Designing a nanobody against a Curtobacterium helix-turn-helix protein

Target sequence: MSASTGELAAVGIDVGAQKPAVARALVCIEARYRGRLTEPEIAAASGYSKRGLQEAFQRDLGIPPSAVVRLLRLHRARTMILANPYQPVGTAAAASGIPHFGRFSGYYRAQYGETPSDTAHAARARLPV

Starting nanobody, numbered sequentially along the chain: QVQLQESGGGLVQPGGSLRLSCAASGFVFRINGMSWVRQAPGEGREWVSGISPTGGATDYADSVKGRFTIARDNVKNTLYLLMDSLKSDDTAVYYCAKARDFGDMGEISGLGSWGQGTQVTVSS

The predicted pose of the binder on its target:
């Protein structure tokens, strides 16, 4: 299992350090966060009840399963914006599985200290003329 | 289990400086938003400052802007509050707190775990 070298590792989560059921939930999230993914589906993949999943994530990671999904979506959106800074930022958000752009911008700013548009602007300024 | 331990409080004269530290363990520190909260004698708790998991976003209560700096070290799992230009109004117990979700570090209602606190006293 190499999930610790993938997208979870990029956001600071070492899957290999987690208990087996949390690791299974994290693997499910990493595989499916770009599309529709519900908490019952994550719980089923891990063997947790919905409540058990919430409690385990809060206890072991400090954040709920929905926050891990959001963290990966934010990271992917940022990576896409940095790679293609002339595309509309909403395109990057949609491709990352983000259903509501307005809330995305708020969470993005809370995580990175700038808006998605700020990231795009700065990235364009760094490209060769 | 989340454990948060504050240190660095003490007695200081007005205009002085202190650095508070908070050692964190029992959770994945680097993916969690963190805050400082204070409580003066006889008062409710007041949110002071918050910082995003990466340290890329910080925010401050108006009463401390320009005087206090929040910082974090994700290698040492430590949260800091650098306090400059201290006033008597800054006298309080200061708590390190962990947000329940990394986006919730900007208000008291979003904080789920707290340390024991460290006393800061500013007296003339």
């Amino acid at each position: 299992m190499s999930a610790s070298t993938g997208e979870l590792a990029a956001v600071g989560i070492d899957v290999g350090a987690q208990k087996p059921a949390v690791a299974r939930a994290l693997v499910c999230i990493e595989a499916r966060y770009r599309g529709r993914l519900t908490e019952p589906e994550i719980a089923a993949a891990s063997g947790y009840s919905k409540r058990g999943l919430q409690e385990a994530f809060q206890r072991d990671l400090g954040i709920p399963p929905s926050a891990v999904v959001r963290l990966l979506r934010l990271h992917r959106a940022r990576t896409m914006i940095l790679a293609n800074p002339y595309q509309p930022v909403g395109t990057a958000a949609a491709a990352s599985g983000i259903p509501h752009f307005g809330r995305f911008s708020g969470y993005y700013r809370a995580q990175y200290g700038e808006t998605p548009s700020d990231t795009a602007h700065a990235a364009r300024a760094r490209l060769p003329v | 289990q989340v454990q948060l331990q504050e240190s660095g409080g003490g007695l200081v004269q007005p205009g002085g400086s202190l650095r508070l530290s908070c050692a964190a363990s029992g959770f994945v520190f680097r993916i969690n938003g963190m805050s400082w909260v204070r409580q003066a004698p006889g008062e409710g708790r007041e949110w002071v400052s918050g910082i995003s998991p990466t340290g890329g976003a910080t925010d401050y209560a108006d009463s401390v802007k320009g005087r206090f700096t929040i910082a974090r070290d994700n290698v040492k799992n430590t949260l800091y509050l650098l306090m400059d230009s201290l006033k008597s109004d800054d006298t309080a117990v200061y708590y390190c707190a962990k947000a329940r979700d990394f986006g919730d570090m900007g208000e008291i209602s979003g904080l789920g775990s707290w340390g024991q606190g460290t006393q800061v006293t500013v007296s003339s």

All structures and binding outcomes here are computational estimates, and none has been measured.

1. In the binder's CDR1, Phe27 grazes target residues Asp60 to Gly62, while Asn32 hydrogen-bonds to the Leu61 backbone and rests against Gly62. What would you expect from Phe27→Glu with Asn32→Val? Expect far weaker binding than for the starting design, which remains the current lead. No reliable complex is predicted. Valine cannot make asparagine's side-chain hydrogen bond, though either substitution could be responsible.

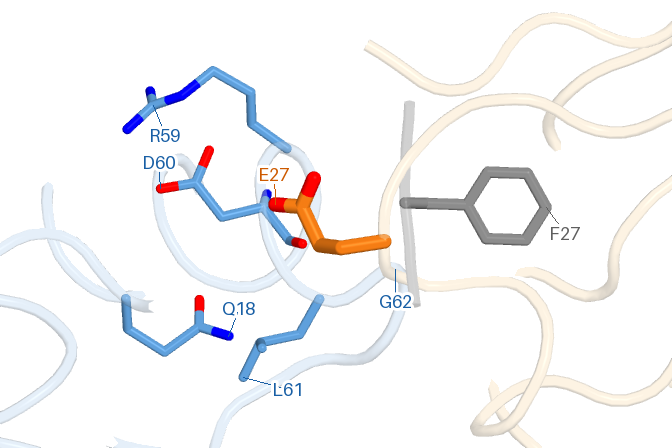
Phe27→Glu overlaid on the earlier pose near target Asp60, Leu61 and Gly62, with the old side chain gray, the new one orange and target residues blue. In every panel, a dashed line is a polar contact in that particular model; a bond that most other predictions lack is treated as absent in the text.

2. Binder Asn32 holds the target's Leu61 backbone, Gly56 skims Gln111 to Gly113, and Phe102 lies against Ala67, Arg70, Leu71 and Leu74. In which direction do Asn32→Phe, Gly56→Ser and Phe102→Leu push predicted binding? Sharply downward. The binder cannot be placed with confidence. Losing a polar anchor and shrinking a hydrophobic side chain may both contribute.

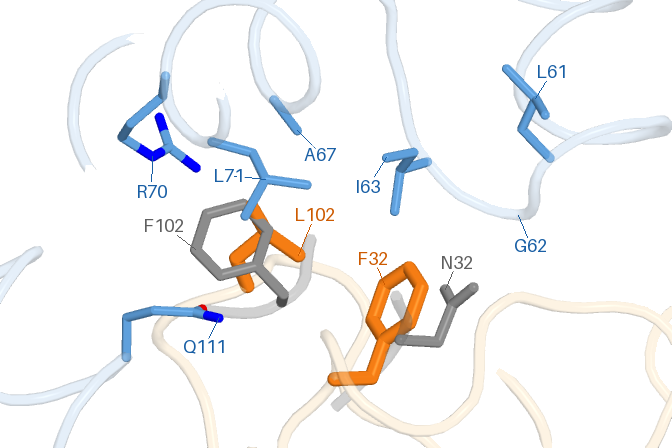
Phe102→Leu and Asn32→Phe, with target Leu61, Gly62, Ala67 and Leu71.

3. Binder Ile31 nestles among target Gly12, Ile13, Ile63 and Leu71. Should the Ile31→Leu variant bind worse than the current lead? Yes, it is predicted to bind far worse, with no dependable pose. Leucine matches isoleucine in size but branches differently, which suggests that shape matters here beyond hydrophobicity.

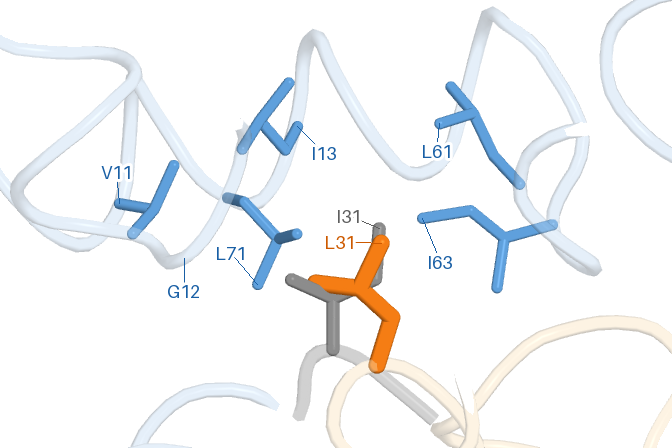
Ile31→Leu among target Gly12, Ile13, Ile63 and Leu71.

4. Binder Asn32 contacts target Leu61 and Gly62, and Ala57 in CDR2 meets target Ala110. Is it correct to say that Asn32→Tyr with Ala57→Glu outperforms the current lead? Incorrect; it is predicted to underperform badly. No convincing complex forms, perhaps because one or both larger side chains lack room.

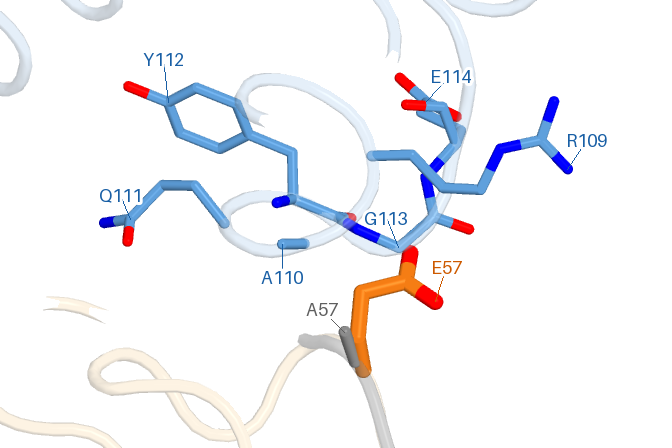
Ala57→Glu overlaid on the earlier pose near target Arg109, Ala110 and Glu114.

5. In the binder's CDR3, the Arg100 backbone hydrogen-bonds to target Gln58, Asp101 forms a salt bridge with Arg70, and Met105 brushes Ala110. What would you expect from Arg100→Gln, Asp101→Glu and Met105→Tyr? Expect much weaker binding. Both polar links survive, Glu101 reaches target Pro64, and Tyr105 hydrogen-bonds to the Ala110 backbone, while binder Ser52 loses its packing against target Gln111. These contacts do not explain so large a fall.

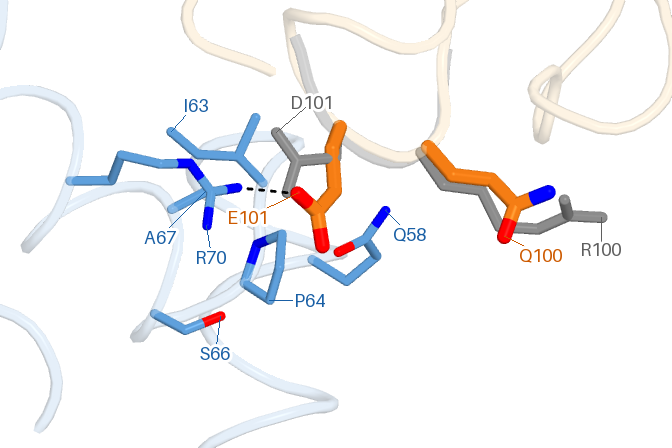
Asp101→Glu and Arg100→Gln, with target Gln58, Pro64 and Arg70.

6. Binder Arg30 leans on target Gly12, Ser52 sits against Gln111 and hydrogen-bonds to its backbone, and Asp101 pairs with Arg70. Which way do Arg30→Leu, Ser52→Trp and Asp101→Gln move computed binding? Steeply downward, leaving the pose uncertain. Crowding by tryptophan and loss of the charge pair are both plausible causes.

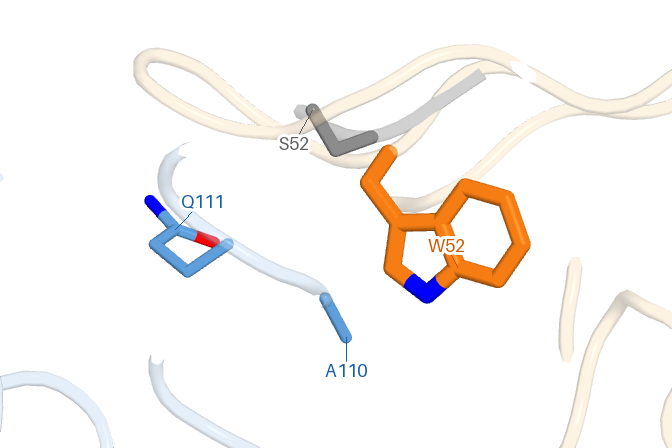
Ser52→Trp overlaid on the earlier pose beside target Ala110 and Gln111.

7. Binder Arg30 touches target Gly12, and Gly56 just reaches Gln111 to Gly113. Should Arg30→Phe with Gly56→Asn bind worse than the current lead? Yes, far worse in the prediction. No trustworthy pose shows why, but the pair removes a charge from CDR1 and a flexible glycine from CDR2.

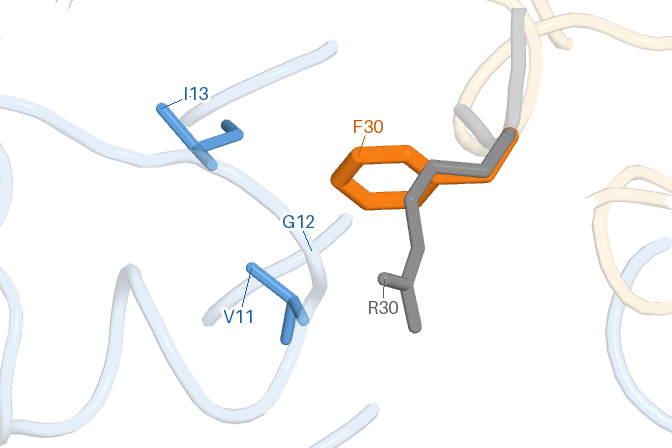
Arg30→Phe overlaid on the earlier pose near target Val11, Gly12 and Ile13.

8. Binder Arg100 bonds through its backbone to target Gln58, and Asp101 pairs with Arg70. Is it correct that Arg100→His with Asp101→Gln beats the current lead? Incorrect; modelled binding is much weaker, and the binder has no clear placement. Removing two neighboring charges may alter CDR3 as well as ending the salt bridge.

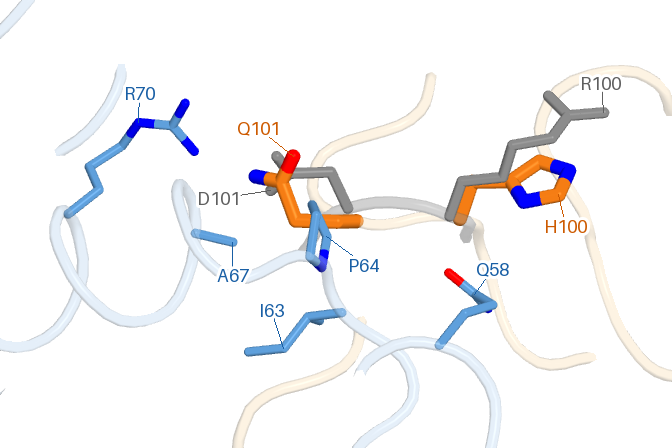
Asp101→Gln and Arg100→His, with target Gln58 and Arg70.

9. Binder Arg30 rests on target Gly12, while Asn32 and Ser52 hydrogen-bond to the backbones of Leu61 and Gln111, respectively. What would you expect from Arg30→Asn, Asn32→His and Ser52→Gly? Expect far weaker binding. No reliable complex emerges, possibly because anchors in CDR1 and CDR2 are disturbed at once.

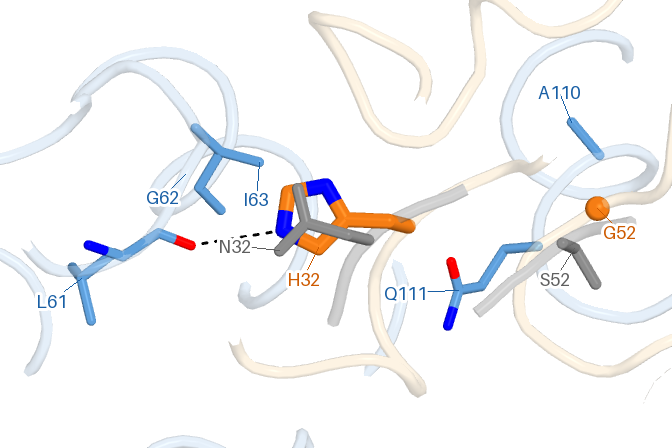
Asn32→His and Ser52→Gly, with target Leu61, Gly62 and Gln111.

10. Binder Gly56 makes only glancing contact with target Gln111, Tyr112 and Gly113. In which direction does Gly56→Ala push predicted binding? Upward, and this variant becomes the current lead. Ala56 settles against Tyr112, although binder Ser52 loses its packing against Gln111. The added methyl group probably fills a small space beside the tyrosine.

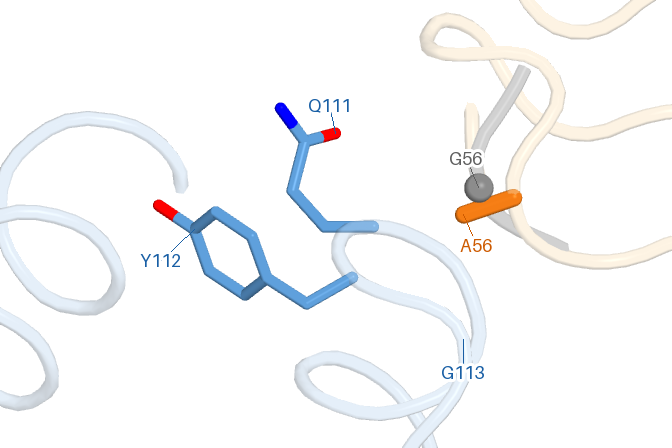
Gly56→Ala beside target Gln111, Tyr112 and Gly113.

11. Binder Gly26 and Phe27 lightly touch target Arg59 and Asp60, with Phe27 also grazing Leu61 and Gly62. Should Gly26→Glu with Phe27→Trp bind worse than the current lead? Yes, it is computed to bind much worse, without a credible pose. These positions may help shape CDR1 despite making little contact.

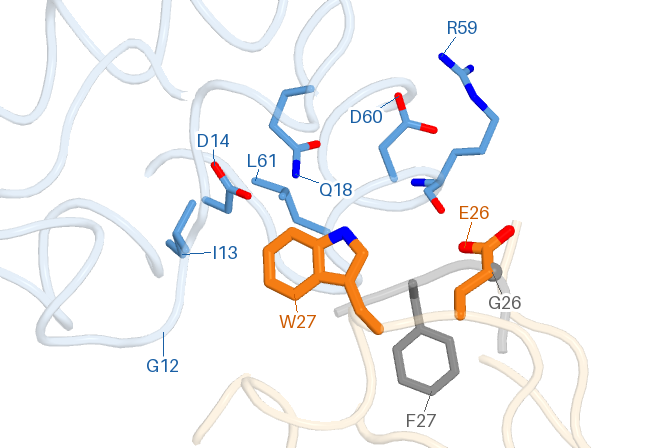
Phe27→Trp and Gly26→Glu overlaid on the earlier pose near target Arg59, Asp60 and Leu61.

12. Binder Val28 lies against target Leu61, their backbones hydrogen-bonded, and Asp101 pairs with Arg70. Is it correct to say that Val28→Thr with Asp101→Pro outperforms the current lead? Incorrect; predicted binding falls far short, and the pose is unresolved. Threonine puts a hydroxyl at a nonpolar contact, while proline removes a charge and constrains CDR3; either may hurt.

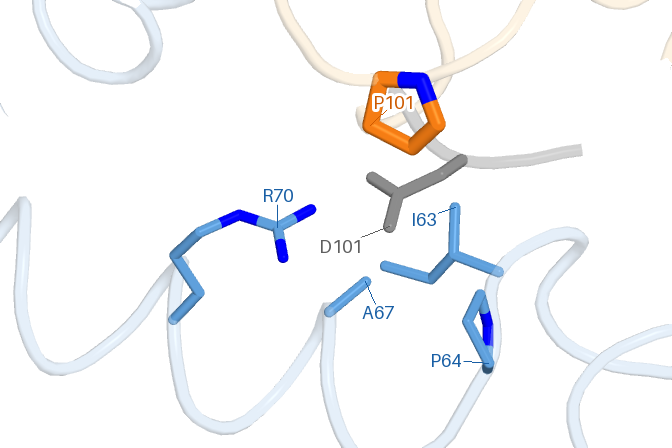
Asp101→Pro overlaid on the earlier pose near target Pro64, Ala67 and Arg70.

13. Binder Asp101 forms its salt bridge with target Arg70. What would you expect from Asp101→Thr alone? Expect much weaker binding. Thr101 makes only a hydrogen bond to Arg70, and binder Ser52 and Ala57 lose, respectively, a hydrogen bond and packing with target Ala110. A neutral, branched side chain may both weaken the pairing and shift the binder.

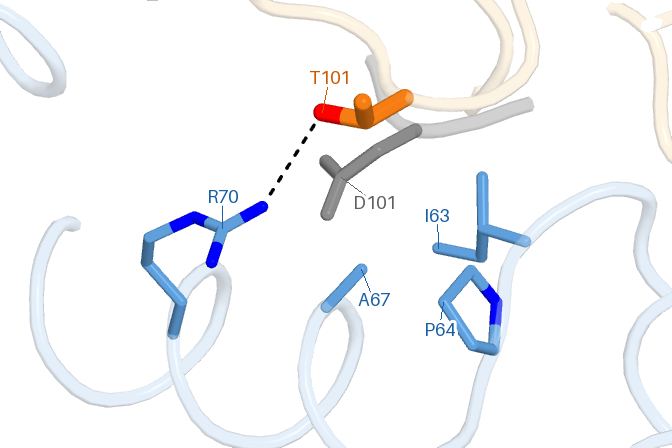
Asp101→Thr, with target Pro64, Ala67 and Arg70.

14. Binder Phe102 sits against target Ile63, Ala67, Arg70, Leu71 and Leu74, Met105 skims Ala110, and the binder's Gly112 has no steady partner. Which way do Phe102→Trp, Met105→Tyr and Gly112→Asp push modelled binding? Upward, and all three enter the current lead. Trp102 keeps the old contacts, adds target Ala110 and Gln111, and hydrogen-bonds to the Ala67 backbone. Tyr105 bonds to the Ala110 backbone, and Asp112 to target Gln58. Together, the broader ring and new hydrogen bonds seem to outweigh the Ala110 contacts lost by binder Ser52 and Ala57.

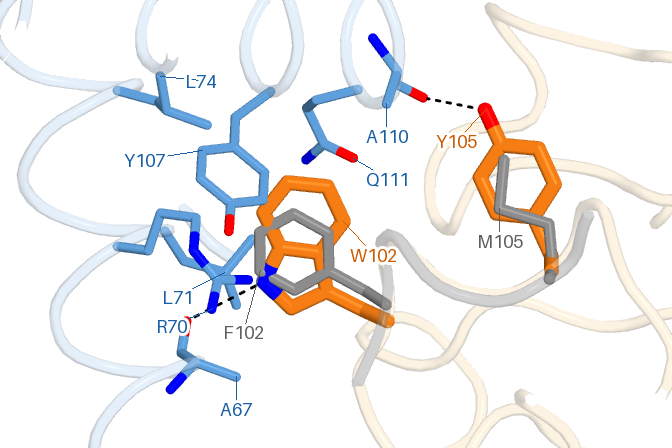
Phe102→Trp and Met105→Tyr, with target Ala67, Leu71, Leu74 and Ala110.

15. Binder Pro53 rests on target Gln111, Asp101 pairs with Arg70, and Trp102 covers the patch around Ala67 and Leu71. Should Pro53→Asn, Asp101→Gly and Trp102→Leu make binding worse? No, it is predicted to stay about the same, and the current lead is kept. Asn53 hydrogen-bonds to Gln111, Gly101 only grazes target Ile63, and Leu102 retains Ala67, Arg70 and Leu71. The new bond or glycine's flexibility might offset the losses, so the salt bridge appears dispensable in this combination.

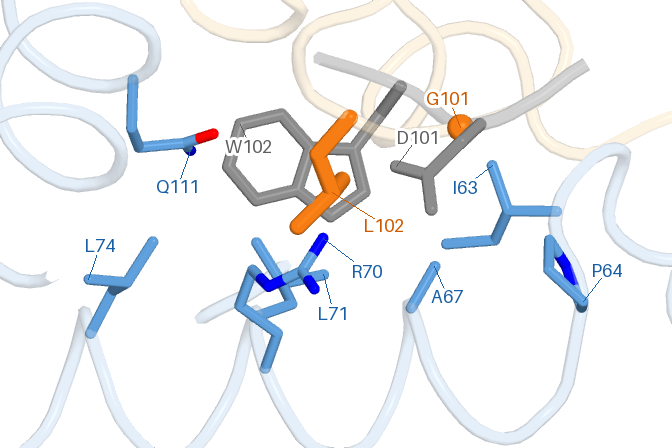
Trp102→Leu and Asp101→Gly, with target Ile63, Ala67, Arg70 and Leu71.

16. Binder Ile31 touches target Gly12, Ile13, Ile63 and Leu71, Asn32 holds the Leu61 backbone, and the Arg100 backbone bonds to Gln58. Is it correct that Ile31→Met, Asn32→Met and Arg100→Tyr improve on the current lead? Incorrect; expected binding is far weaker, with no settled pose. Loss of the Asn32 amide is a plausible cause, though not isolated here.

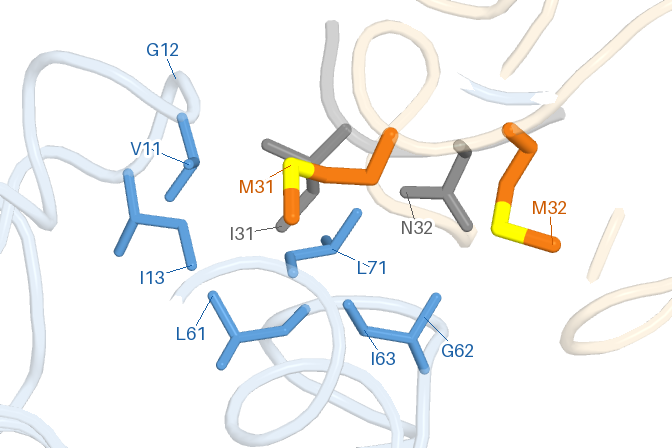
Ile31→Met and Asn32→Met, with target Ile13, Leu61, Gly62 and Ile63.

17. Binder Ile31 occupies that same nonpolar patch, while Ala57 now only brushes the target around Ala110. What would you expect from Ile31→Pro with Ala57→Gly? Expect stronger binding; both join the current lead. Pro31 keeps target Ile13 and Ile63, and Gly57 remains peripheral. Binder Arg30 gains a hydrogen bond to the target's Ala10 backbone, and Thr54 meets target Tyr112, while Val28 loses its backbone bond with Leu61 and Trp102 its packing against Ala110. A stiffer CDR1 or a freer CDR2 may seat the binder better.

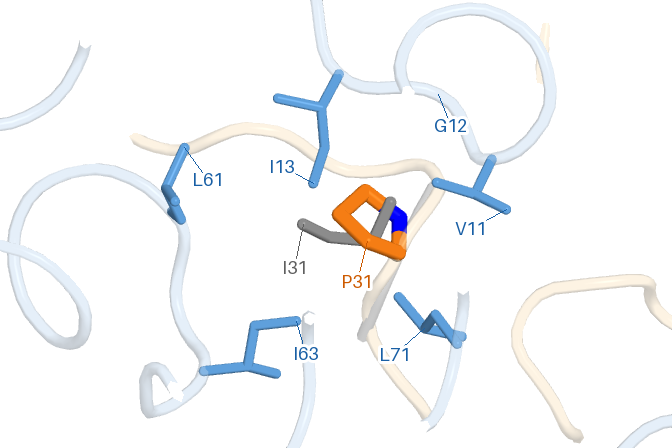
Ile31→Pro among target Gly12, Ile13, Ile63 and Leu71.

18. Binder Asn32 still hydrogen-bonds to the target's Leu61 backbone and lies against Gly62. In which direction does Asn32→Tyr alone push predicted binding? Far downward, so the current lead stands. No dependable complex is found, probably because the bulky ring cannot reproduce a small amide's close approach to the backbone.

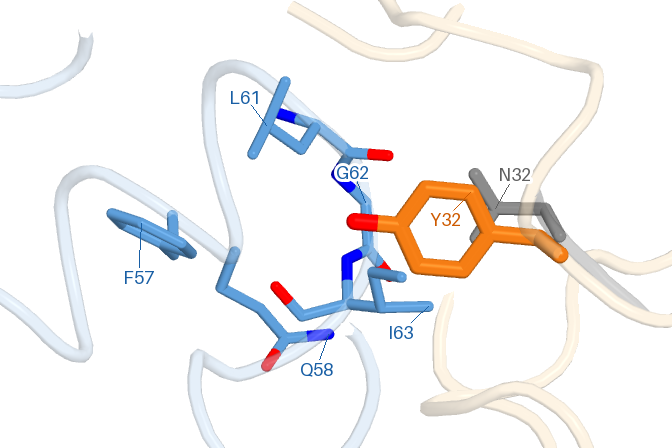
Asn32→Tyr overlaid on the earlier pose near target Leu61, Gly62 and Ile63.

The best design comes from step 17 and is predicted to bind far better than the start, with a confidently modelled interface. It carries Ile31→Pro, Gly56→Ala, Ala57→Gly, Phe102→Trp, Met105→Tyr and Gly112→Asp.

Final sequence: QVQLQESGGGLVQPGGSLRLSCAASGFVFRPNGMSWVRQAPGEGREWVSGISPTGAGTDYADSVKGRFTIARDNVKNTLYLLMDSLKSDDTAVYYCAKARDWGDYGEISGLDSWGQGTQVTVSS

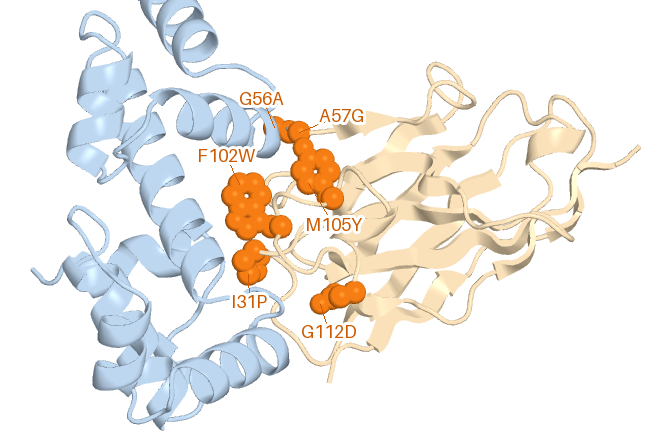
The whole final complex, with the target pale blue, the binder pale orange and side chains that differ from the start as orange spheres.

In CDR1, the predictions favor compact residues along the target's Leu61 to Ile63 stretch: nonpolar Val28 and Pro31, and Asn32 for its hydrogen bond to the target backbone. Binder Lys98 adds another at target Gly62. In CDR2 they favor small side chains, with Ser52 and Thr54 bonding to the target's Gln111 backbone and Ala56 against target Tyr112. Ala56 is the only gain shown on its own.

In CDR3, they favor Trp102 on the largely hydrophobic helix face of target Ala67, Arg70, Leu71 and Leu74, in combination with hydrogen-bonding Tyr105 and Asp112. Binder Asp101 suits the positive charge of target Arg70, although glycine is tolerated in one combination.

The clearest binder substitutions to avoid are leucine at 31, tyrosine at 32 and threonine at 101, each of which sharply lowers predicted binding by itself. Every variant that replaces Asn32 fares poorly. So does every one that replaces binder Arg30, Ser52 or Arg100, though those positions change only alongside others.